Mutating a nanobody against a MIP18 family-like protein from Bacilli

The chemical problem at this site is a surface that is partly oily and partly charged. The target, a MIP18 family-like domain-containing protein from Bacilli, presents a helix beside a beta strand, with hydrophobic side chains along both and acidic residues around them. A binder has to cover the nonpolar surface without stranding charges or backbone groups that would otherwise hydrogen bond with water. All structures and binding effects described here come from prediction, and none from a laboratory measurement.

Target sequence: MDLTRMREAKDLSPLEEALVERLTTVIDPELGIDLVNLGLIYRADLTQEGVLKVLMTLTTPMCPLADVLIEDLNLAFEDLEEVKEVEVTLTFDPPWTLDKLSRYAKIALGVF

Starting nanobody (VHH): EVQLVESGGGLVQAGGSLRLSCVASGIDIDNNIMAWYRQPPGNERDWVATIFKPVKFYADSVKGRFTVSRDNAKNTLYLQMNSLEPEDTATYYCWDNLNEIWGQGTLVTVSS

This is the structural model for those sequences.
């Protein structure tokens, strides 16, 4: 599932909708906006074995936010049986840019 | 007192595999964020992978080739390294986020 289209996605299965909703509960503590609306999650795919593979970036590569993110991801999927493991790859290619923000996130951050 | 002891390093041919171990004492790895770092000769330490509960984070450079895991009964953290490349040559360190403690390191040399 390509989450760079999440704000425009149609025909999501109930499971795909649940995955997106759970990812949306993970908040960047400095910006107060969830990872999906910030456009930090580039891709998420759930394997038949129950491994949720997430490709994402960070706005600040030296930030201690990684500890908060791993804890929040654990909580976000704790009660979703289809997800047995969460496997995140951090990447900075492509670089994150302001145009990856959702309309909601642009309004919330005062970026028009 | 918290101690981390790495082992399993050695000389391996490109394309080969190694499994590194990190035996922890004085902490319970099941409830701690644990990580692997590596320091190539003459360079700074680079982050490789982090694990907490069923959540795993990987650096893009090792995506799909390395797997972090743990055995809670042995209080041991593992790094399974497959498809090794000469660029993976480094001293590998186990790290405990809570106490900010490093192990002594184990050397991995990948020959072409």

Numbering runs sequentially along each chain and follows no antibody scheme. In the starting model, the nanobody's CDR2 pairs with the target's strand: binder P54, K56 and Y58, followed by framework D60, form backbone hydrogen bonds along target V86, V88 and L90. Binder I33, F52, V55 and F57 lie against the target's helix, around I70. Each trial mutates the working design, meaning the best one so far, and is judged against it.

1. D30E with T50V is predicted to be advantageous. In CDR2, binder T50 only grazes target I70, whereas valine, similar in shape but without the hydroxyl, rests against both L65 and I70. Binder W47 and F57 also pick up target P64, though the hydrogen bond from binder N97 to target D67 is lost. Position 30, in CDR1, has no lasting target contact with either acid. Better nonpolar contact at 50 is a plausible explanation, but neither mutation is tested alone. Both enter the working design.

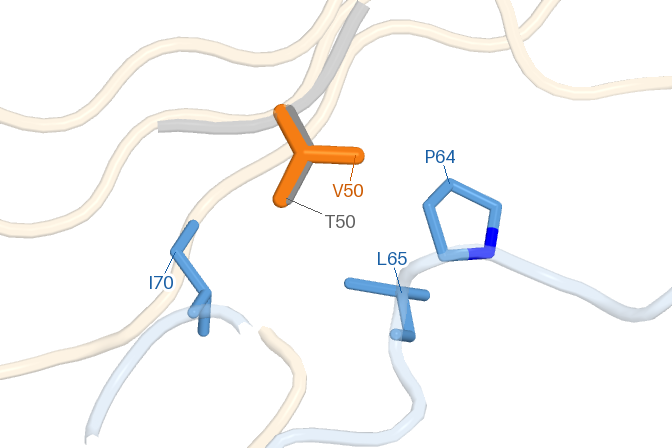
T50V near target P64, L65 and I70, with the old side chain in gray, the new one in orange and target residues in blue. The close-ups each come from a single predicted structure, whose polar contacts are dashed; a bond that most other predictions lack is treated as absent in the text.

2. F52Y with Y58D is predicted to be severely damaging, and no reliable complex emerges. In the working design, binder F52 lies across I70, E71 and N74 of the target's helix, while Y58 leans on target E87 and bonds through its backbone to V88 and L90. An aspartate beside E87 could be repelled, and the added hydroxyl at 52 might lack room or a partner. Either could be responsible, and the pair is dropped.

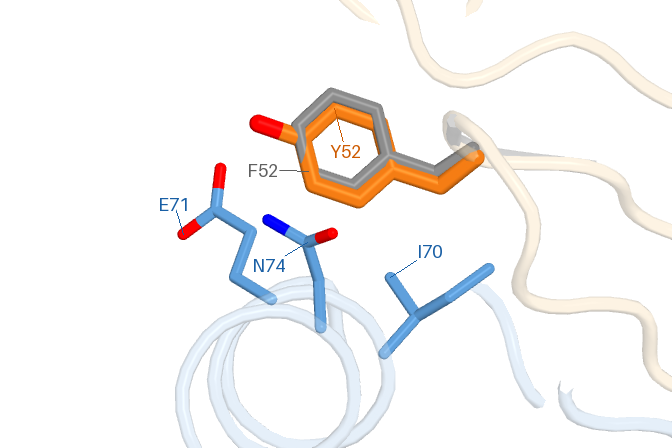
F52Y overlaid on the working design's pose, with target I70, E71 and N74.

3. Combining F52L with Y58F is expected to hurt badly, leaving the nanobody without a trustworthy placement. Leucine keeps binder position 52 hydrophobic but gives up the flat ring that covers target I70, E71 and N74. Phenylalanine at 58 keeps the ring that meets target E87 and removes only the hydroxyl. Both look conservative on paper, but this trial cannot divide the blame, and neither is kept.

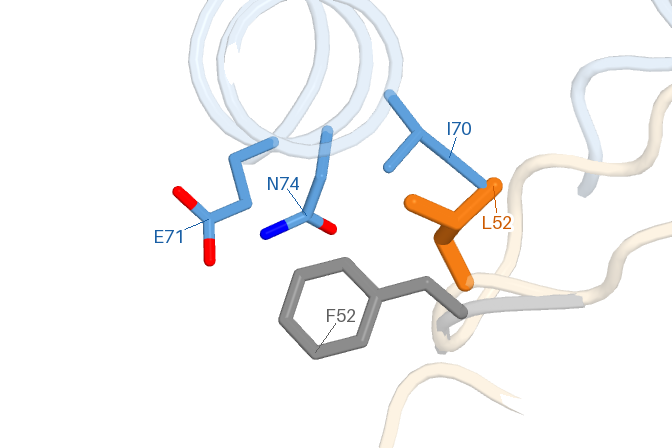
F52L superimposed on the earlier pose beside target I70, E71 and N74.

4. K56T with Y58F is predicted to be highly damaging. Binder K56, in the paired stretch of CDR2, forms a salt bridge with target E85 while its backbone bonds to V86 and V88. Threonine generally suits strands, but it is short and uncharged, so it cannot replace that bridge. The variant has no dependable docked structure, and with the hydroxyl at 58 also gone, the lost charge is only one candidate cause. The working design stands.

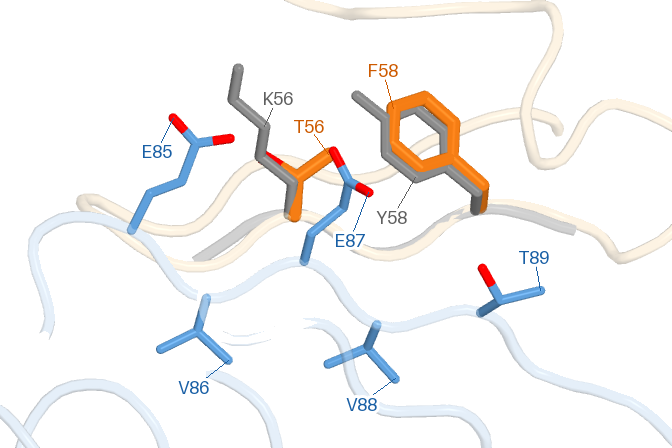
K56T and Y58F placed on the earlier pose along target E85, V86, E87, V88 and T89.

5. The pair V55L and F57I is expected to hurt considerably. Before the change, binder V55 nestles among target I70, L73, N74 and V86, and F57 spans P64, L69, I70, L73, V88 and L90, so together they fill the space between helix and strand. Afterwards the nanobody shifts, neither new residue holds a consistent contact, and binder V50 leaves target L65. Since both replacements are hydrophobic, shape is the likelier problem. They are discarded.

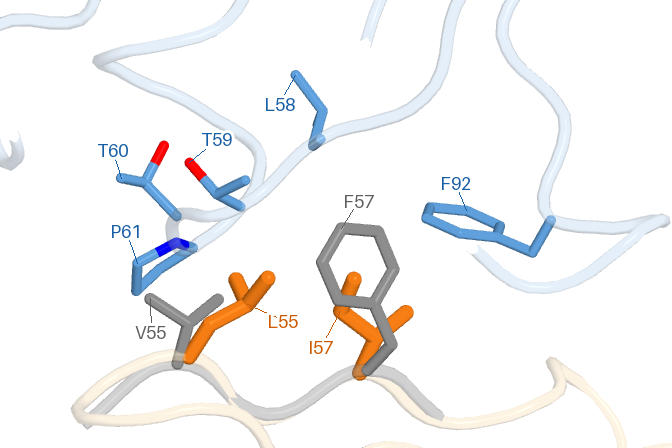
V55L and F57I with the old binder laid onto the new pose, showing target L58, T59, T60, P61 and F92.

6. F57R with Y58S is predicted to do heavy damage, and the model cannot settle on a bound arrangement. Arginine would bring a charge to where binder F57 touches target leucines, isoleucine and valine, which is usually costly. Serine at 58 would remove most of the side chain lying against target E87. Both explanations are reasonable and neither is isolated, so F57 and Y58 stay without either being proved essential.

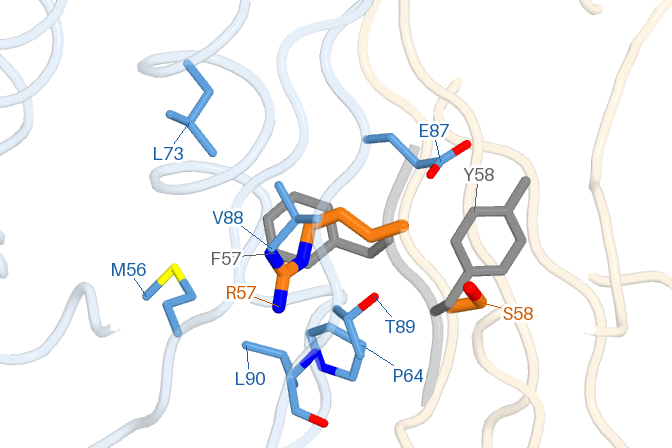
F57R and Y58S overlaid on the earlier pose, with target M56, P64, L73, E87, V88, T89 and L90.

7. K56D alone is predicted to be severely damaging. It replaces the binder's salt bridge partner for target E85 with a like charge, and no credible complex remains. Aspartate can in principle make the same backbone hydrogen bonds, but it is a poor strand former, so repulsion and weaker strand pairing may both contribute. This single mutation shows that the side chain at 56 matters to the prediction, and lysine is retained.

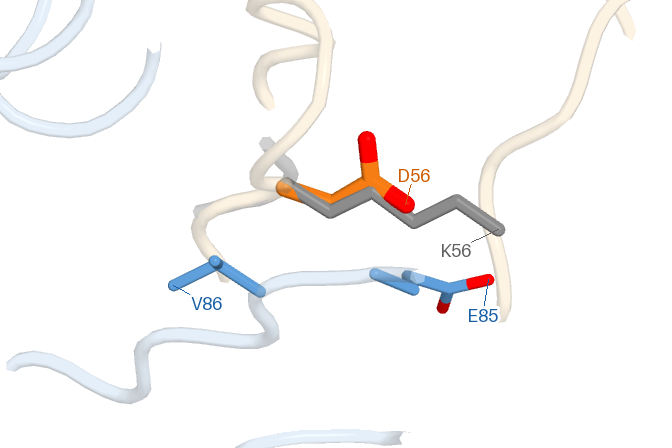
K56D set on the earlier pose next to target E85 and V86.

8. V50Y together with K53H is expected to hurt greatly, with no convincing binding mode. Binder V50 sits against target L65 and I70, where a broad, rigid ring may not fit. Binder K53, also in CDR2, touches target N74, and histidine would shorten its reach and remove most of its positive charge. With no new contacts to inspect, these remain guesses, and both mutations are set aside.

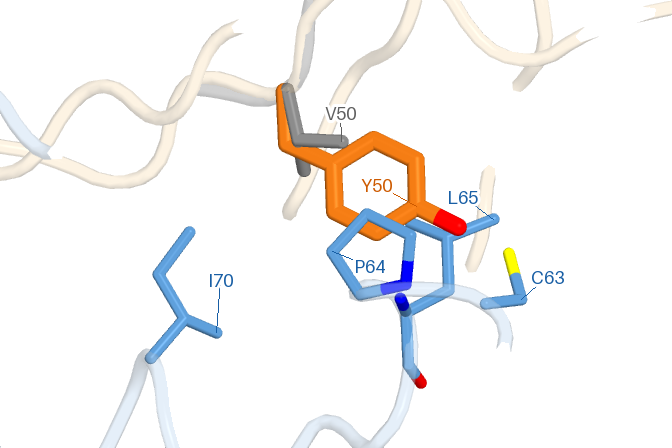
V50Y superimposed on the earlier pose among target C63, P64, L65 and I70.

9. On its own, V55A is predicted to be very damaging. Alanine lacks the branches with which binder V55 reaches target I70, L73, N74 and V86, and the nanobody no longer docks with any certainty. Removing so little material is unlikely to create a clash, so the natural inference is an unfilled hollow between helix and strand. Valine stays.

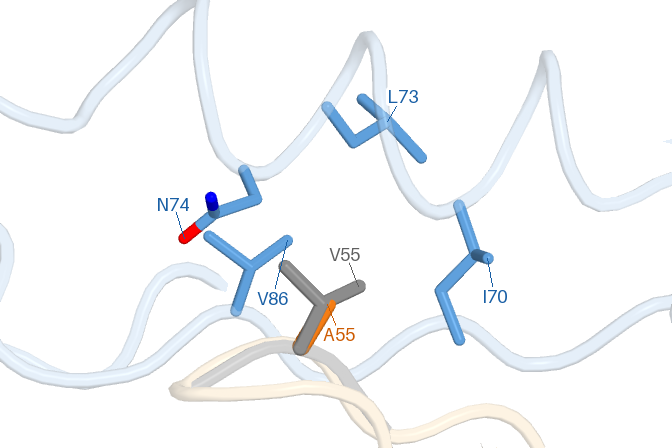
V55A on the earlier pose, surrounded by target I70, L73, N74 and V86.

10. F52L, now by itself, is expected to hurt badly. Without the binder's ring over target I70, E71 and N74, the prediction again yields no reliable complex. Hydrophobicity alone is evidently insufficient, perhaps because a flat face covers this part of the helix better than a branched chain. This mutation is enough to account for trial 3, which therefore says little about Y58F. It is not adopted.

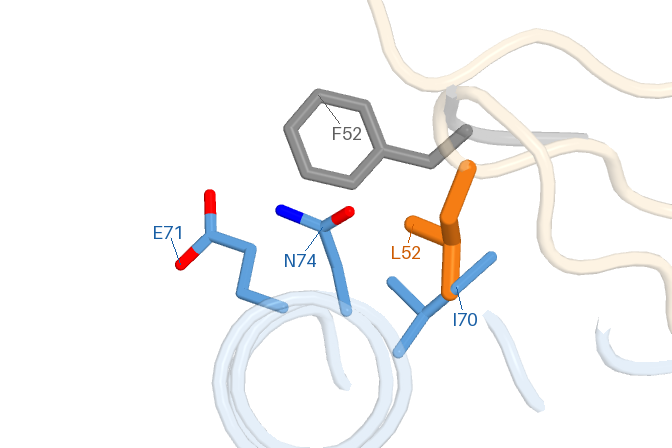
The single mutation F52L overlaid on the earlier pose at target I70, E71 and N74.

11. V50K is predicted to be advantageous. Binder position 50 gives up its contacts with target L65 and I70 and forms a salt bridge with D67, while binder W47 and F57 lose touch with target P64. The likely reason is that a long, flexible lysine can reach the helix's acidic residue, and that this is worth more than the nonpolar contacts surrendered. K50 joins the working design.

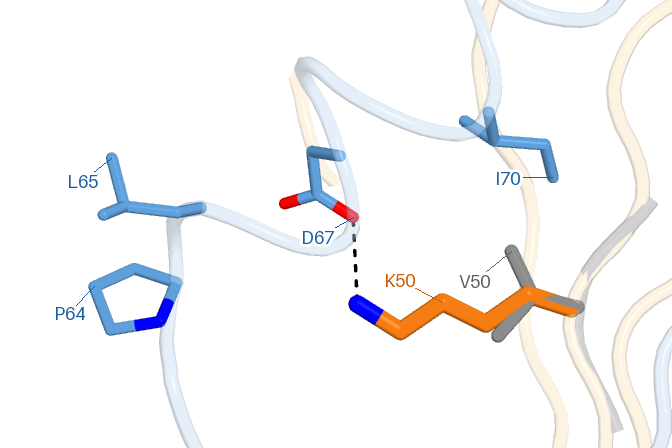
V50K with target P64, L65, D67 and I70.

12. P54I with L98N is expected to help. In CDR2, isoleucine keeps the backbone hydrogen bond that binder P54 makes to target V86, adds a backbone hydrogen bond to target N74, and lays its side chain against target F77. That makes chemical sense, since proline has no backbone NH to donate and little reach. Position 98, in CDR3, has no persistent target contact before or after. The contacts point to I54, although no variant separates the two, and both are carried forward.

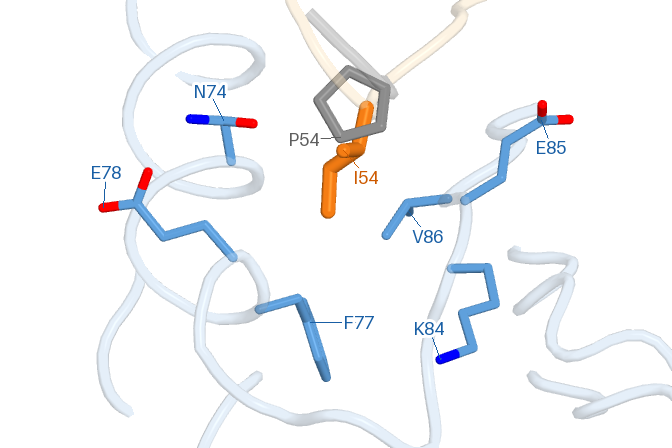
P54I near target N74, F77, E78, K84, E85 and V86.

13. K53L with V55F is predicted to be strongly damaging, and a dependable complex is lost. Phenylalanine is probably too bulky for the space binder V55 occupies among target I70, L73, N74 and V86. Leucine at 53, however, also removes a positive charge beside target N74, on a generally acidic surface. Either change could contribute, and neither is kept.

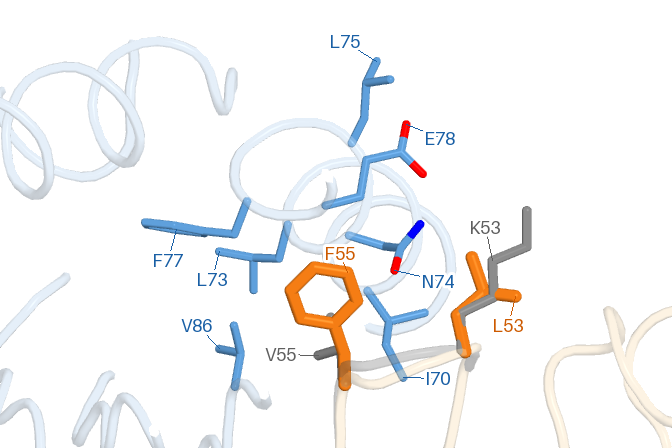
K53L and V55F placed on the earlier pose, with target I70, L73, N74, L75, F77, E78 and V86.

14. V55N with F57M is expected to hurt substantially. Binder N55 gains a hydrogen bond to the backbone of target I70 and still touches I70, N74 and V86, but loses L73. Binder M57 keeps target I70, V88 and L90 while losing A66, L69 and L73, all of which F57 reaches in the working design. A new hydrogen bond apparently does not repay a polar group in an oily recess and thinner coverage of the helix. The pair is rejected.

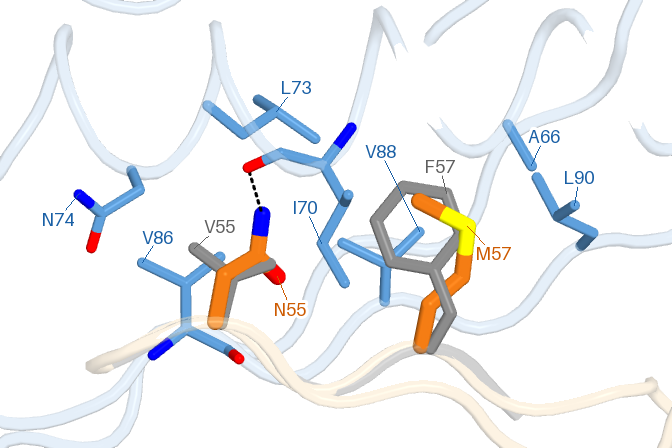
V55N and F57M among target A66, I70, L73, N74, V86, V88 and L90.

15. D28I with N31E is predicted to be tolerated, with essentially no change. Both binder positions lie in CDR1, and neither maintains contact with the target before or after mutation, which fits the neutral result. With nothing gained, the working design stays as it is.

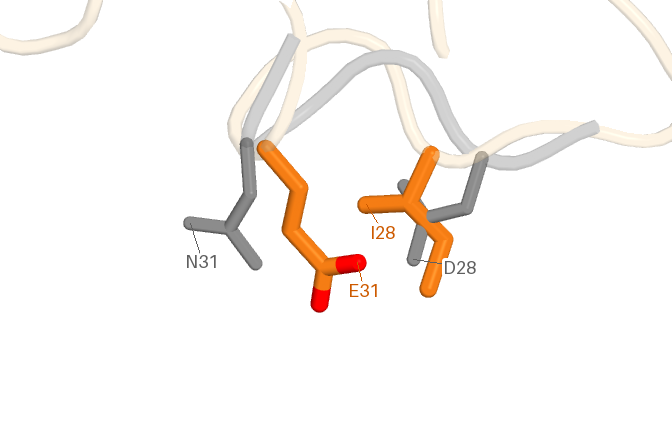
D28I and N31E, with no target residue close enough to be drawn.

16. F57V is also predicted to be tolerated, performing about as well as the working design. Valine keeps target I70, V88 and L90, loses A66, L69 and L73, and gains L65. Elsewhere, binder K50 comes against target I70 as binder I33 leaves it. An aromatic ring is thus not required at 57. This casts suspicion on the changes at 55 in trials 5 and 14, though isoleucine and methionine at 57 are never tested alone. F57 remains, as valine offers no gain.

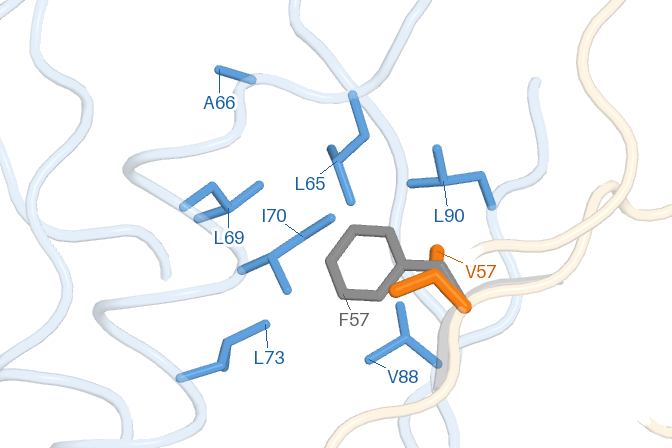
F57V with target L65, A66, L69, I70, L73, V88 and L90.

17. F52W is expected to hurt, though less than leucine at this position. Tryptophan still covers target I70 and E71, but meets N74 through a backbone hydrogen bond in place of the earlier close packing, and binder I33 loses target D67. The larger ring seems to preserve the binding mode while fitting less well against the helix. Phenylalanine is retained.

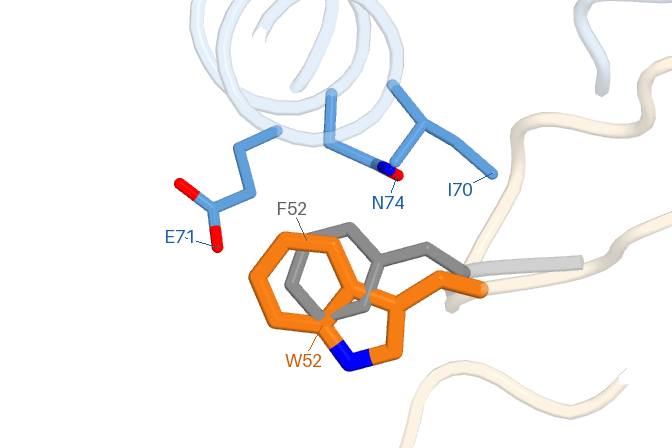
F52W against target I70, E71 and N74.

The best design overall comes from trial 12 and differs from the start by D30E, T50K, P54I and L98N. It is predicted to be a far better binder than the starting nanobody, and its interface is modelled with confidence.

Final sequence: EVQLVESGGGLVQAGGSLRLSCVASGIDIENNIMAWYRQPPGNERDWVAKIFKIVKFYADSVKGRFTVSRDNAKNTLYLQMNSLEPEDTATYYCWDNNNEIWGQGTLVTVSS

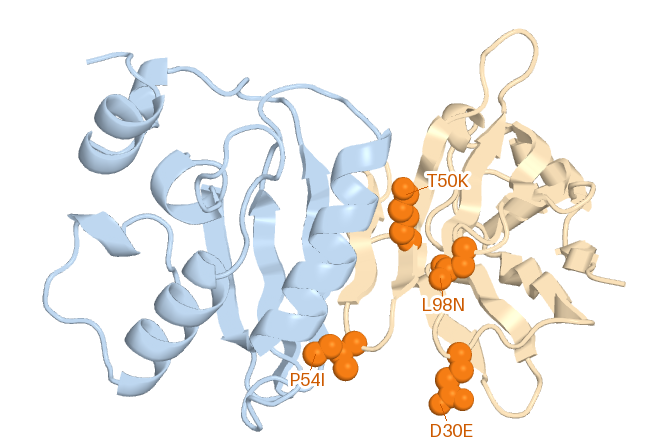
The final complex, with the target in pale blue, the binder in pale orange and side chains that differ from the start as orange spheres.

For this target, the predictions favor a binder that pairs its backbone with target V86, V88 and L90, here through positions 54, 56, 58 and 60, and fills the adjoining space beside the helix. That filling works best with valine at binder 55 and phenylalanine at 52, while 57 accepts either phenylalanine or valine. Lysines at binder 50 and 56 complement target D67 and E85. Isoleucine at 54 appears to add a useful reach to target F77 and a backbone bond to N74, though it is only tested with L98N. Binder K53 and Y58 are sensible to keep, but their individual importance is unresolved.

The clearest things to avoid, according to the predictions, are an acid at binder 56, alanine at 55, and leucine or, less severely, tryptophan at 52. Larger or polar residues at 55, arginine at 57 and tyrosine at 50 are also suspect, but appear only in paired mutations.